Mutating a nanobody against an FeS cluster biogenesis domain-containing protein

Target, an FeS cluster biogenesis domain-containing protein: MVKMTIEADALNLLEKRGYSKFPLLLIVDGGGGDYSIEGGSCSLGADYSIIALDTRQTDSRYPIEIQTNTDLKIYTSDYDLAFLGDNLVLYIKDTTLHLRNDGGLLTGNVKLAKASDIAEAAKRGQLYDKNC

Starting nanobody, numbered sequentially rather than by an antibody scheme: QVQLVESGGGLVQAGGSLRLSCTASGRSISTYAMAWFRQAPGKERDRVSAIAADGSLTWYHDSVKGRFTISRDNAKNTVYLQMNSLKPEDTAVYYCAAIAKYVTTPGETSYYWGQGTQVTVSS

Structure prediction before any mutation:
Amino acid sequence: MVKMTIEADALNLLEKRGYSKFPLLLIVDGGGGDYSIEGGSCSLGADYSIIALDTRQTDSRYPIEIQTNTDLKIYTSDYDLAFLGDNLVLYIKDTTLHLRNDGGLLTGNVKLAKASDIAEAAKRGQLYDKNC
Amino acid sequence: QVQLVESGGGLVQAGGSLRLSCTASGRSISTYAMAWFRQAPGKERDRVSAIAADGSLTWYHDSVKGRFTISRDNAKNTVYLQMNSLKPEDTAVYYCAAIAKYVTTPGETSYYWGQGTQVTVSS
């Protein structure tokens, strides 16, 4: 079972930017896939992203719920879980959103995106969703 | 369907090194995350290390950080675990796993497993 503590400043950021209305995904984005925000190249380093879905409907491809200290509903997959480790913490430092686990920092810049915005971008530049 | 075969296990003295290999067949691993798990007697199977499909991100359990290195060679359809500074507590059956990015059928796992290779570290 994956657990994540969301510190108050990080929760406030998510709420302020409209990330509290619908389910969220926590993913590792190395390019490709329906929720990738990486531009143009599969060879870019992987990033961690929080994706807001655009309805209350969950995505069955991400069936694992991350247990948090908040009312947010956050999901991930077995693929992404391989890179998350234990006892995640989402927090603000130096004005950016950070993610760490028991082993240390995972990223100092958690990306935020809404699924509808990603889908709209994909229609215009279809290569990013299908083939990097 | 991907099939995974581990090799490189064996008996080694504490402080020694082993290199595990996992060769895939049936499909390219280029779209799979690859991971190593281990299961010691009487314990659950634990994640040891993982590497993203393109190799851009690795993950290590705290108990092995600095001693183990995961790598992949997509051209050879193979993933490796270099294990250095081995300790008796590293004794376990080591399993290679391929992790599919999506599972579209509820209740199905996204993992494909090898048969395992025994690593025994004597004091």
């Amino acid at each position: 079972m994956v657990k994540m503590t969301i510190e108050a400043d990080a929760l406030n950021l998510l709420e302020k930017r409209g990330y509290s209305k619908f389910p969220l995904l926590l993913i590792v984005d190395g390019g490709g896939g329906d929720y990738s925000i990486e531009g143009g190249s599969c060879s870019l380093g992987a990033d961690y992203s929080i994706i807001a879905l655009d309805t209350r409907q969950t995505d069955s491809r991400y069936p694992i719920e991350i247990q948090t200290n908040t009312d947010l509903k956050i999901y991930t997959s077995d693929y992404d879980l391989a890179f998350l480790g234990d006892n995640l913490v989402l927090y603000i430092k130096d004005t950016t959103l950070h993610l760490r686990n028991d082993g240390g920092l995972l990223t100092g810049n958690v990306k935020l995106a809404k699924a509808s915005d990603i889908a709209e971008a994909a229609k215009r530049g279809q290569l990013y969703d299908k083939n990097c | 369907q991907v099939q995974l075969v581990e090799s490189g296990g064996g008996l080694v003295q504490a402080g020694g090194s082993l290199r595990l290999s996992c060769t895939a067949s049936g499909r390219s691993i280029s779209t799979y995350a690859m991971a190593w798990f281990r299961q010691a007697p009487g314990k659950e199977r634990d994640r040891v290390s993982a590497i993203a499909a393109d190799g851009s991100l690795t993950w290590y359990h705290d108990s092995v950080k600095g001693r183990f290195t995961i790598s992949r060679d997509n051209a050879k359809n193979t993933v490796y675990l270099q294990m250095n500074s081995l300790k008796p507590e590293d004794t376990a059956v080591y399993y290679c796993a391929a992790i599919a990015k999506y599972v579209t059928t509820p209740g199905e796992t996204s993992y494909y497993w090898g048969q395992g290779t025994q690593v025994t570290v004597s004091s």

Every structure here, and every gain, loss or tie in binding, is computed rather than measured.

Y102, in the binder's CDR3, hydrogen-bonds to the backbone of target D34 and rests against target R61 and Y62. Is Y102K affinity-enhancing, affinity-reducing or affinity-neutral? Prediction: affinity-reducing. No reliable binding pose emerges. A flexible, charged lysine is probably a poor substitute for an aromatic ring beside the target's arginine.

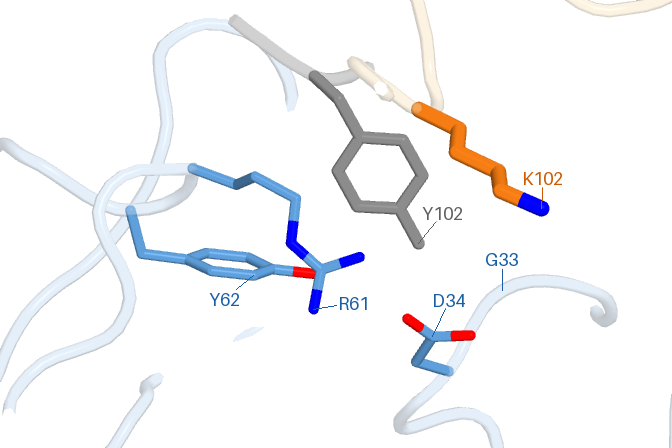
Y102K, with the old side chain gray, the new one orange, and target G33, D34, R61 and Y62 blue. Dashes in these pictures mark polar contacts in a single prediction; the text follows the consensus of the predictions, so the two can differ.

Is there any binding penalty from Y102F, which removes only the hydroxyl from that same tyrosine? Prediction: none, and no bonus either. Phenylalanine lies against target G33 and gives up the earlier contacts, suggesting that the ring suffices in this design. The starting sequence remains the incumbent, the best design so far.

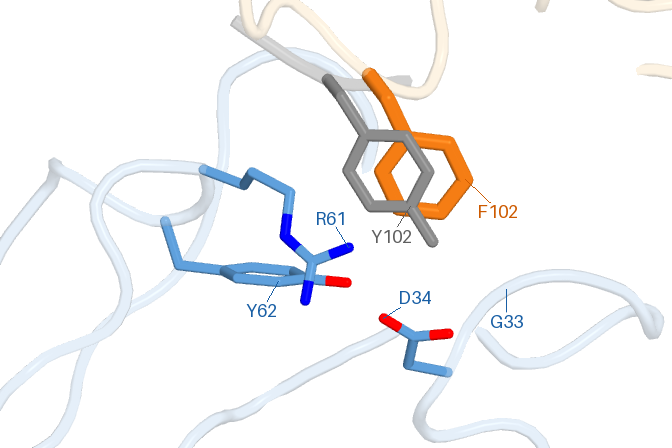
Y102F beside target G33, D34, R61 and Y62.

Binder L57, in CDR2, nestles among target V28, A46, Y48 and F83. Might L57I make a weaker binder? Prediction: not weaker, just about equivalent. Isoleucine keeps all those partners except Y48, and binder S56 loses target G45. The remaining packing seems sufficient here, but the incumbent keeps leucine.

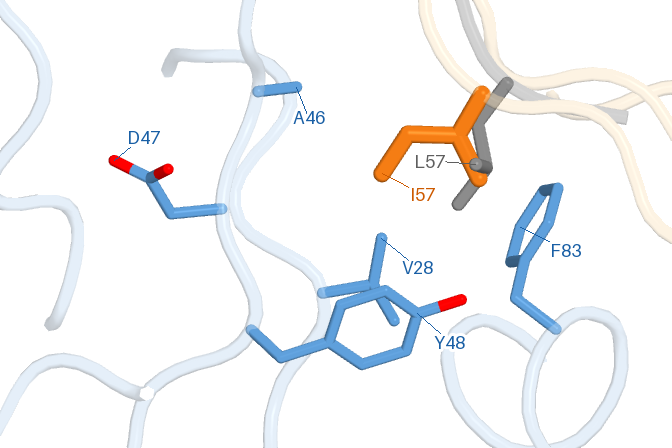
L57I among target V28, A46, Y48 and F83.

Binder Y32 in CDR1 grazes target Y79, while K101 in CDR3 presses against it. Does Y32V+K101H raise, lower or preserve binding? Prediction: it lowers it. The variant has no dependable pose, and the loss cannot be assigned to either mutation alone.

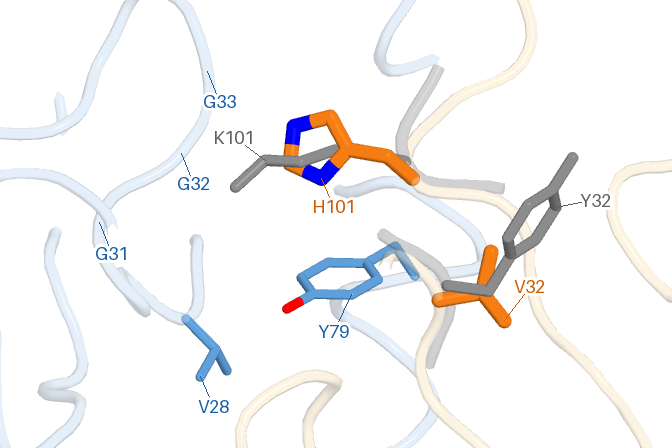
Y32V+K101H near target G33 and Y79.

Binder A53 in CDR2 makes a backbone hydrogen bond to target Y79, and Y111 in CDR3 leans on target D78. Does A53P+Y111I hurt or help binding? Prediction: it helps, and both mutations enter the incumbent. P53 sits against Y79 and I111 still meets D78. Binder framework residue R47 trades its contact with target A82 for a hydrogen bond to the backbone of L81 and a salt bridge with D86. Proline may stiffen CDR2, but neither mutation is tested alone.

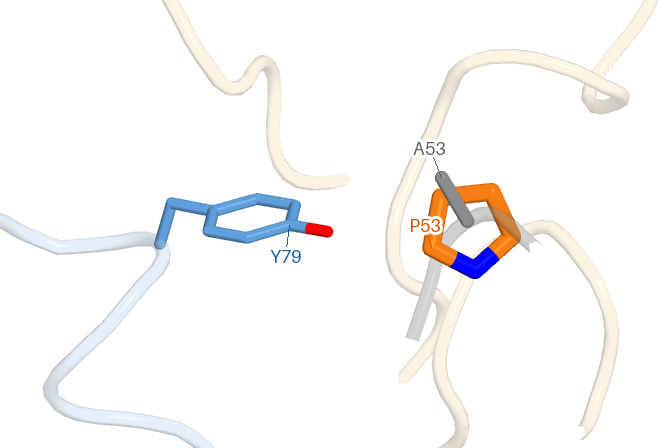
A53P beside target Y79.

In the binder's CDR3, I99 contacts target D78 and Y79, and S110 hydrogen-bonds to D78. Does I99L+S110K enhance affinity, reduce it or leave it alone? Prediction: it reduces it. L99 only brushes target D78, Y79 and A82, while K110 bonds to the backbone of target R61. Looser packing at position 99 may contribute, though the two effects cannot be separated.

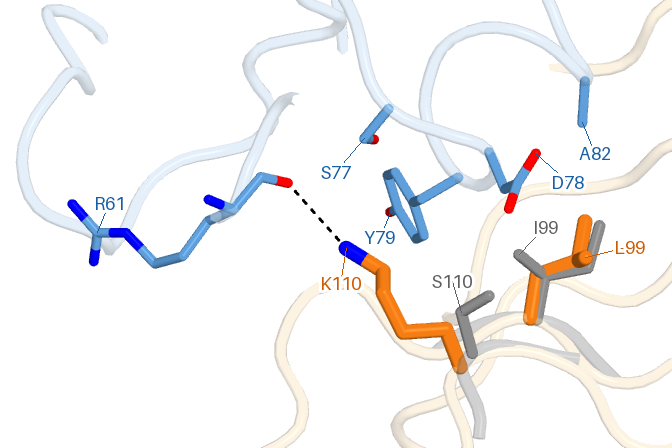
I99L+S110K with target R61, D78, Y79 and A82.

Binder A50, in CDR2, tucks against A82 and F83 on a target helix. Any binding penalty from A50M? Prediction: yes, a large one. No convincing pose is found, probably because a space that fits alanine's methyl group cannot hold methionine.

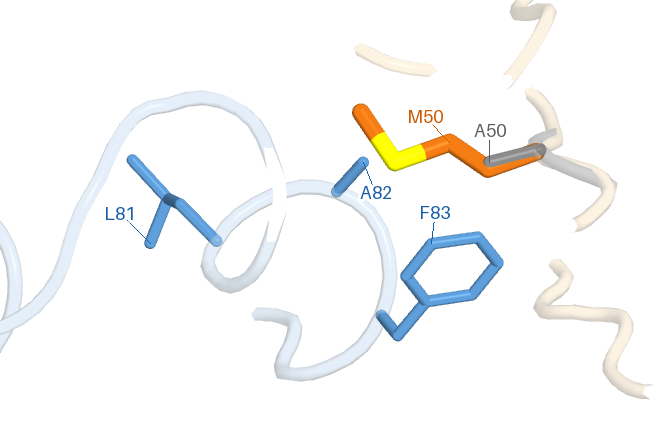
A50M laid onto the earlier design's pose, with target L81, A82 and F83.

Nearby in CDR2, binder A52 touches target F83. Would A52L make this a weaker binder? Prediction: not weaker; far stronger, in fact, and it becomes the incumbent. Leucine reaches target V28 and Y79 as well as F83, apparently filling a hydrophobic hollow. That seems to outweigh the packing lost between binder R47 and target L81, and between binder L57 and target A46.

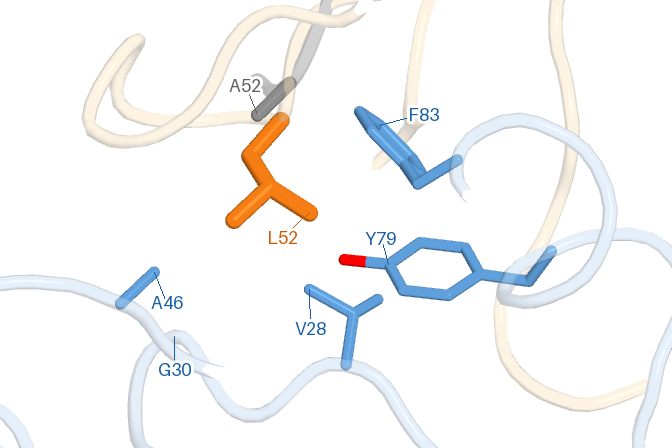
A52L among target V28, Y79 and F83.

Binder L57 now contacts target V28, Y48 and F83. Does L57V raise, lower or preserve binding? Prediction: it lowers it sharply. Valine touches target V28, A46 and F83 but misses Y48. Its shorter reach may be the cause, although isoleucine lost Y48 without cost in the starting design, so that contact is not the whole explanation.

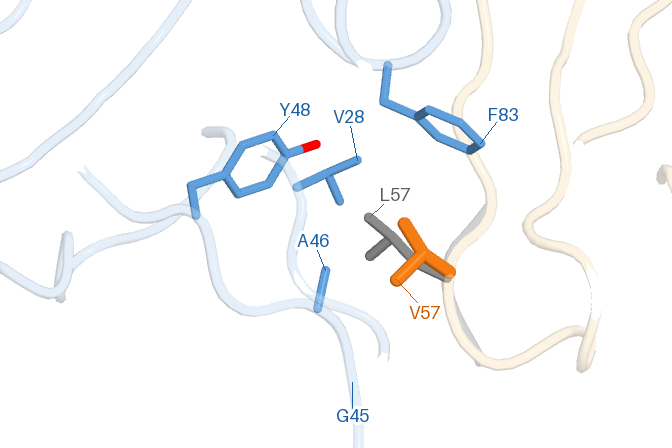
L57V with target V28, A46, Y48 and F83.

Binder L52 sits among target V28, Y79 and F83. Does L52D hurt or help binding? Prediction: it hurts badly. Aspartate retains only F83. Binder L57 also swaps target Y48 for A46, and binder R47 regains its packing against target L81. A shorter, charged side chain probably loses hydrophobic contact and pays to shed water in this nonpolar spot.

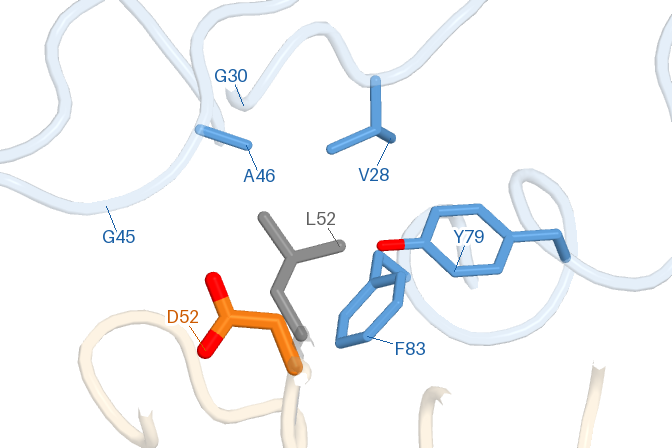
L52D among target V28, Y79 and F83.

Binder I99 rests on target D78 and Y79. Is I99K affinity-enhancing, affinity-reducing or affinity-neutral? Prediction: strongly affinity-reducing. The variant cannot be placed with confidence. Although D78 offers an opposite charge, this position appears to need compact, nonpolar packing.

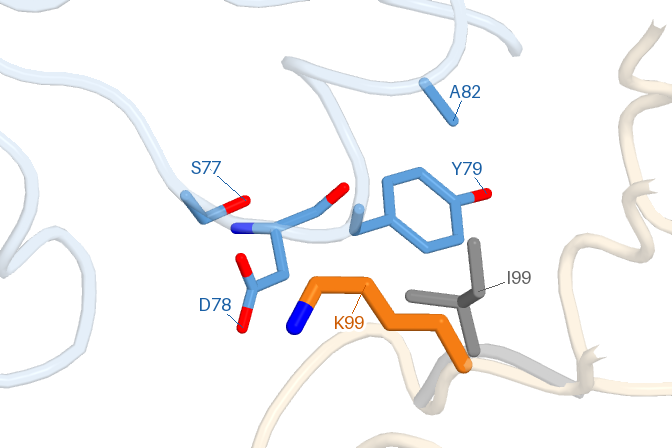
I99K laid onto the earlier design's pose, with target D78, Y79 and A82.

Binder S110 hydrogen-bonds to target D78. Does S110Y carry a binding penalty? Prediction: none; it is a bonus, and Y110 joins the incumbent. The tyrosine gives up that hydrogen bond and only skims target R61, so the contacts do not explain the gain.

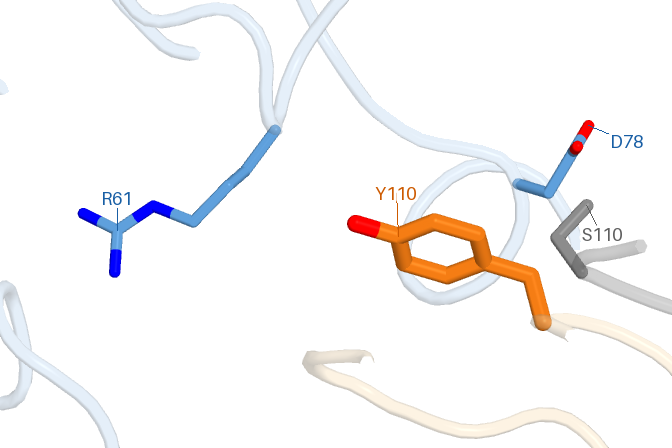
S110Y near target R61 and D78.

Binder Y102 now lies against target G33, R61 and Y62, with hydrogen bonds to Y62 and the backbone of D34. Might Y102F weaken this incumbent? Prediction: yes, it makes a weaker binder. Phenylalanine keeps G33 and R61 but loses both bonds and the packing against Y62. The same mutation was neutral earlier, so the hydroxyl may matter more now that it also engages Y62.

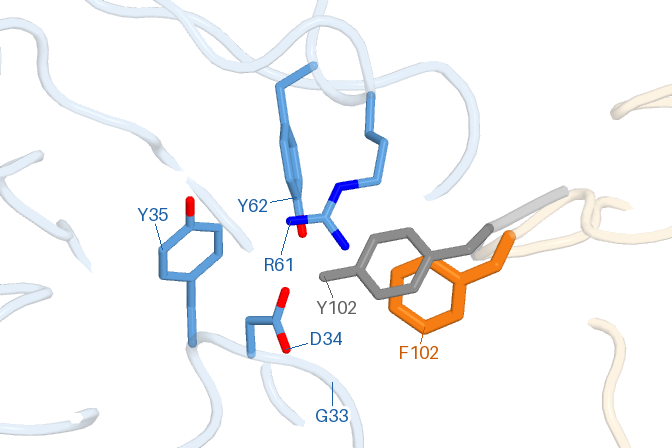
Y102F with target G33, D34, Y35, R61 and Y62.

Binder S56 in CDR2 lightly touches target G30 and A46, and binder Y110 grazes target R61. Does S56P+Y110R raise, lower or preserve binding? Prediction: it lowers it greatly. P56 just reaches target L44, and R110 finds no lasting partner. Proline may distort the loop, or losing the tyrosine may be costly, but this variant cannot tell those apart.

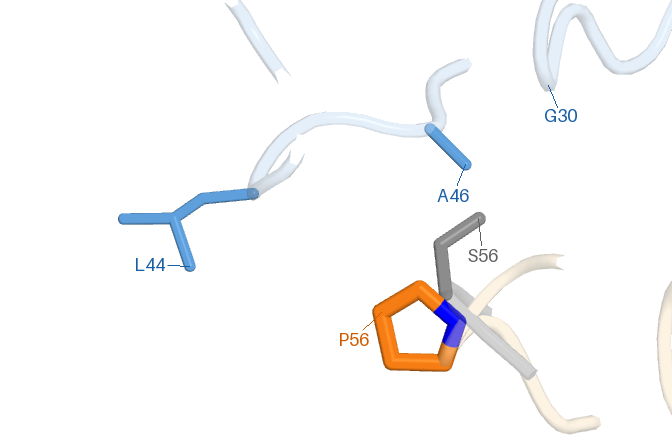
S56P near target G30, L44 and A46.

In the incumbent, binder L57 packs against target Y48 alone. Does L57I hurt or help binding here? Prediction: it hurts considerably. Isoleucine leaves Y48 for target A46, D47 and F83. Since the starting design tolerated this swap, the mutations adopted since, perhaps neighbouring L52, may leave less room for a side chain that branches close to the backbone.

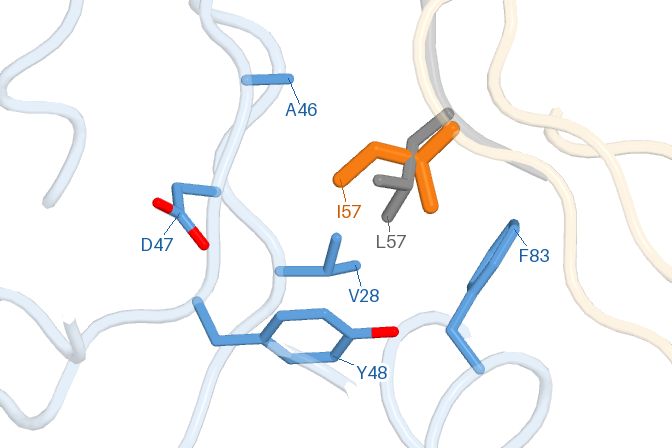
L57I with target A46, D47, Y48 and F83.

L57R puts a long, charged side chain in place of that leucine against target Y48. Is it affinity-enhancing, affinity-reducing or affinity-neutral? Prediction: affinity-reducing, by a wide margin. Arginine contacts target A46 and Y48, hydrogen-bonds to the backbones of A46 and L106, and forms a salt bridge with D47, while binder R47 loses target G85. The new polar bonds may not repay the cost of confining arginine and stripping away its water.

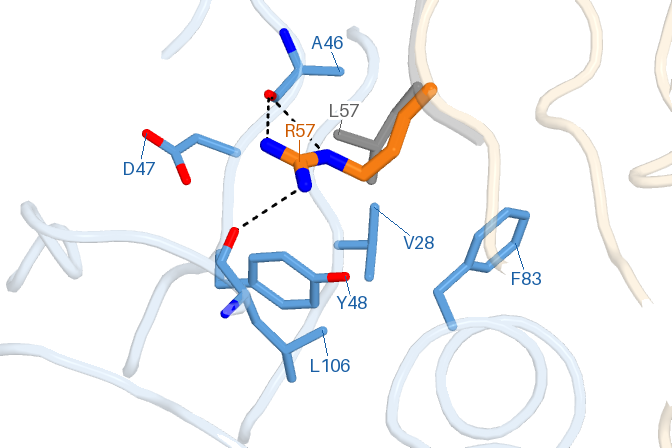
L57R with target A46, D47, Y48 and L106.

The best design overall carries A52L+A53P+S110Y+Y111I. It is predicted to bind far better than the start, and its interface is modelled with confidence.

Final nanobody: QVQLVESGGGLVQAGGSLRLSCTASGRSISTYAMAWFRQAPGKERDRVSAILPDGSLTWYHDSVKGRFTISRDNAKNTVYLQMNSLKPEDTAVYYCAAIAKYVTTPGETYIYWGQGTQVTVSS

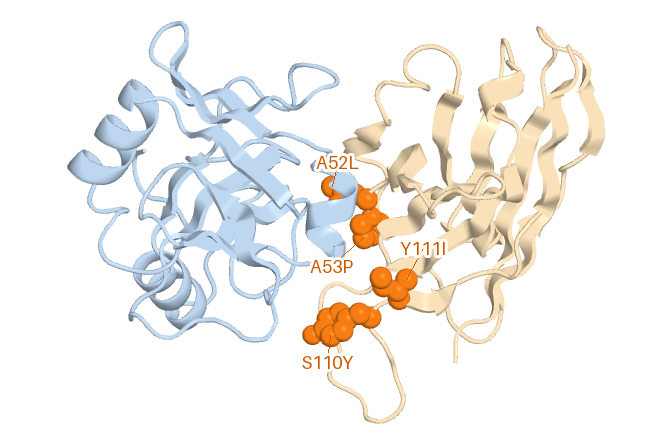
The final complex, with the target pale blue, the binder pale orange and the mutated side chains as orange spheres.

The predictions favor a binder that covers the target helix from D78 to F83 with closely fitted, mostly nonpolar side chains. On the binder, that means small alanine at 50, leucine at 52 reaching target V28, Y79 and F83, and isoleucine at 99 against target D78 and Y79. Binder P53 and I111 are favored as a pair, and Y110 helps for reasons the contacts leave open. In the improved design, position 57 does best as leucine against target Y48, and 102 as tyrosine, offering both a ring and a hydroxyl to the target's loops.

Binder A33, W59 and K101 add packing, framework R47 pairs with target D86, and framework D62 and K65 meet target G103, though none of these is tested alone. The predictions argue against bulk at binder position 50, aspartate at 52, positive charge at 57, 99 or 102, and, once the favored mutations are present, valine or isoleucine at 57.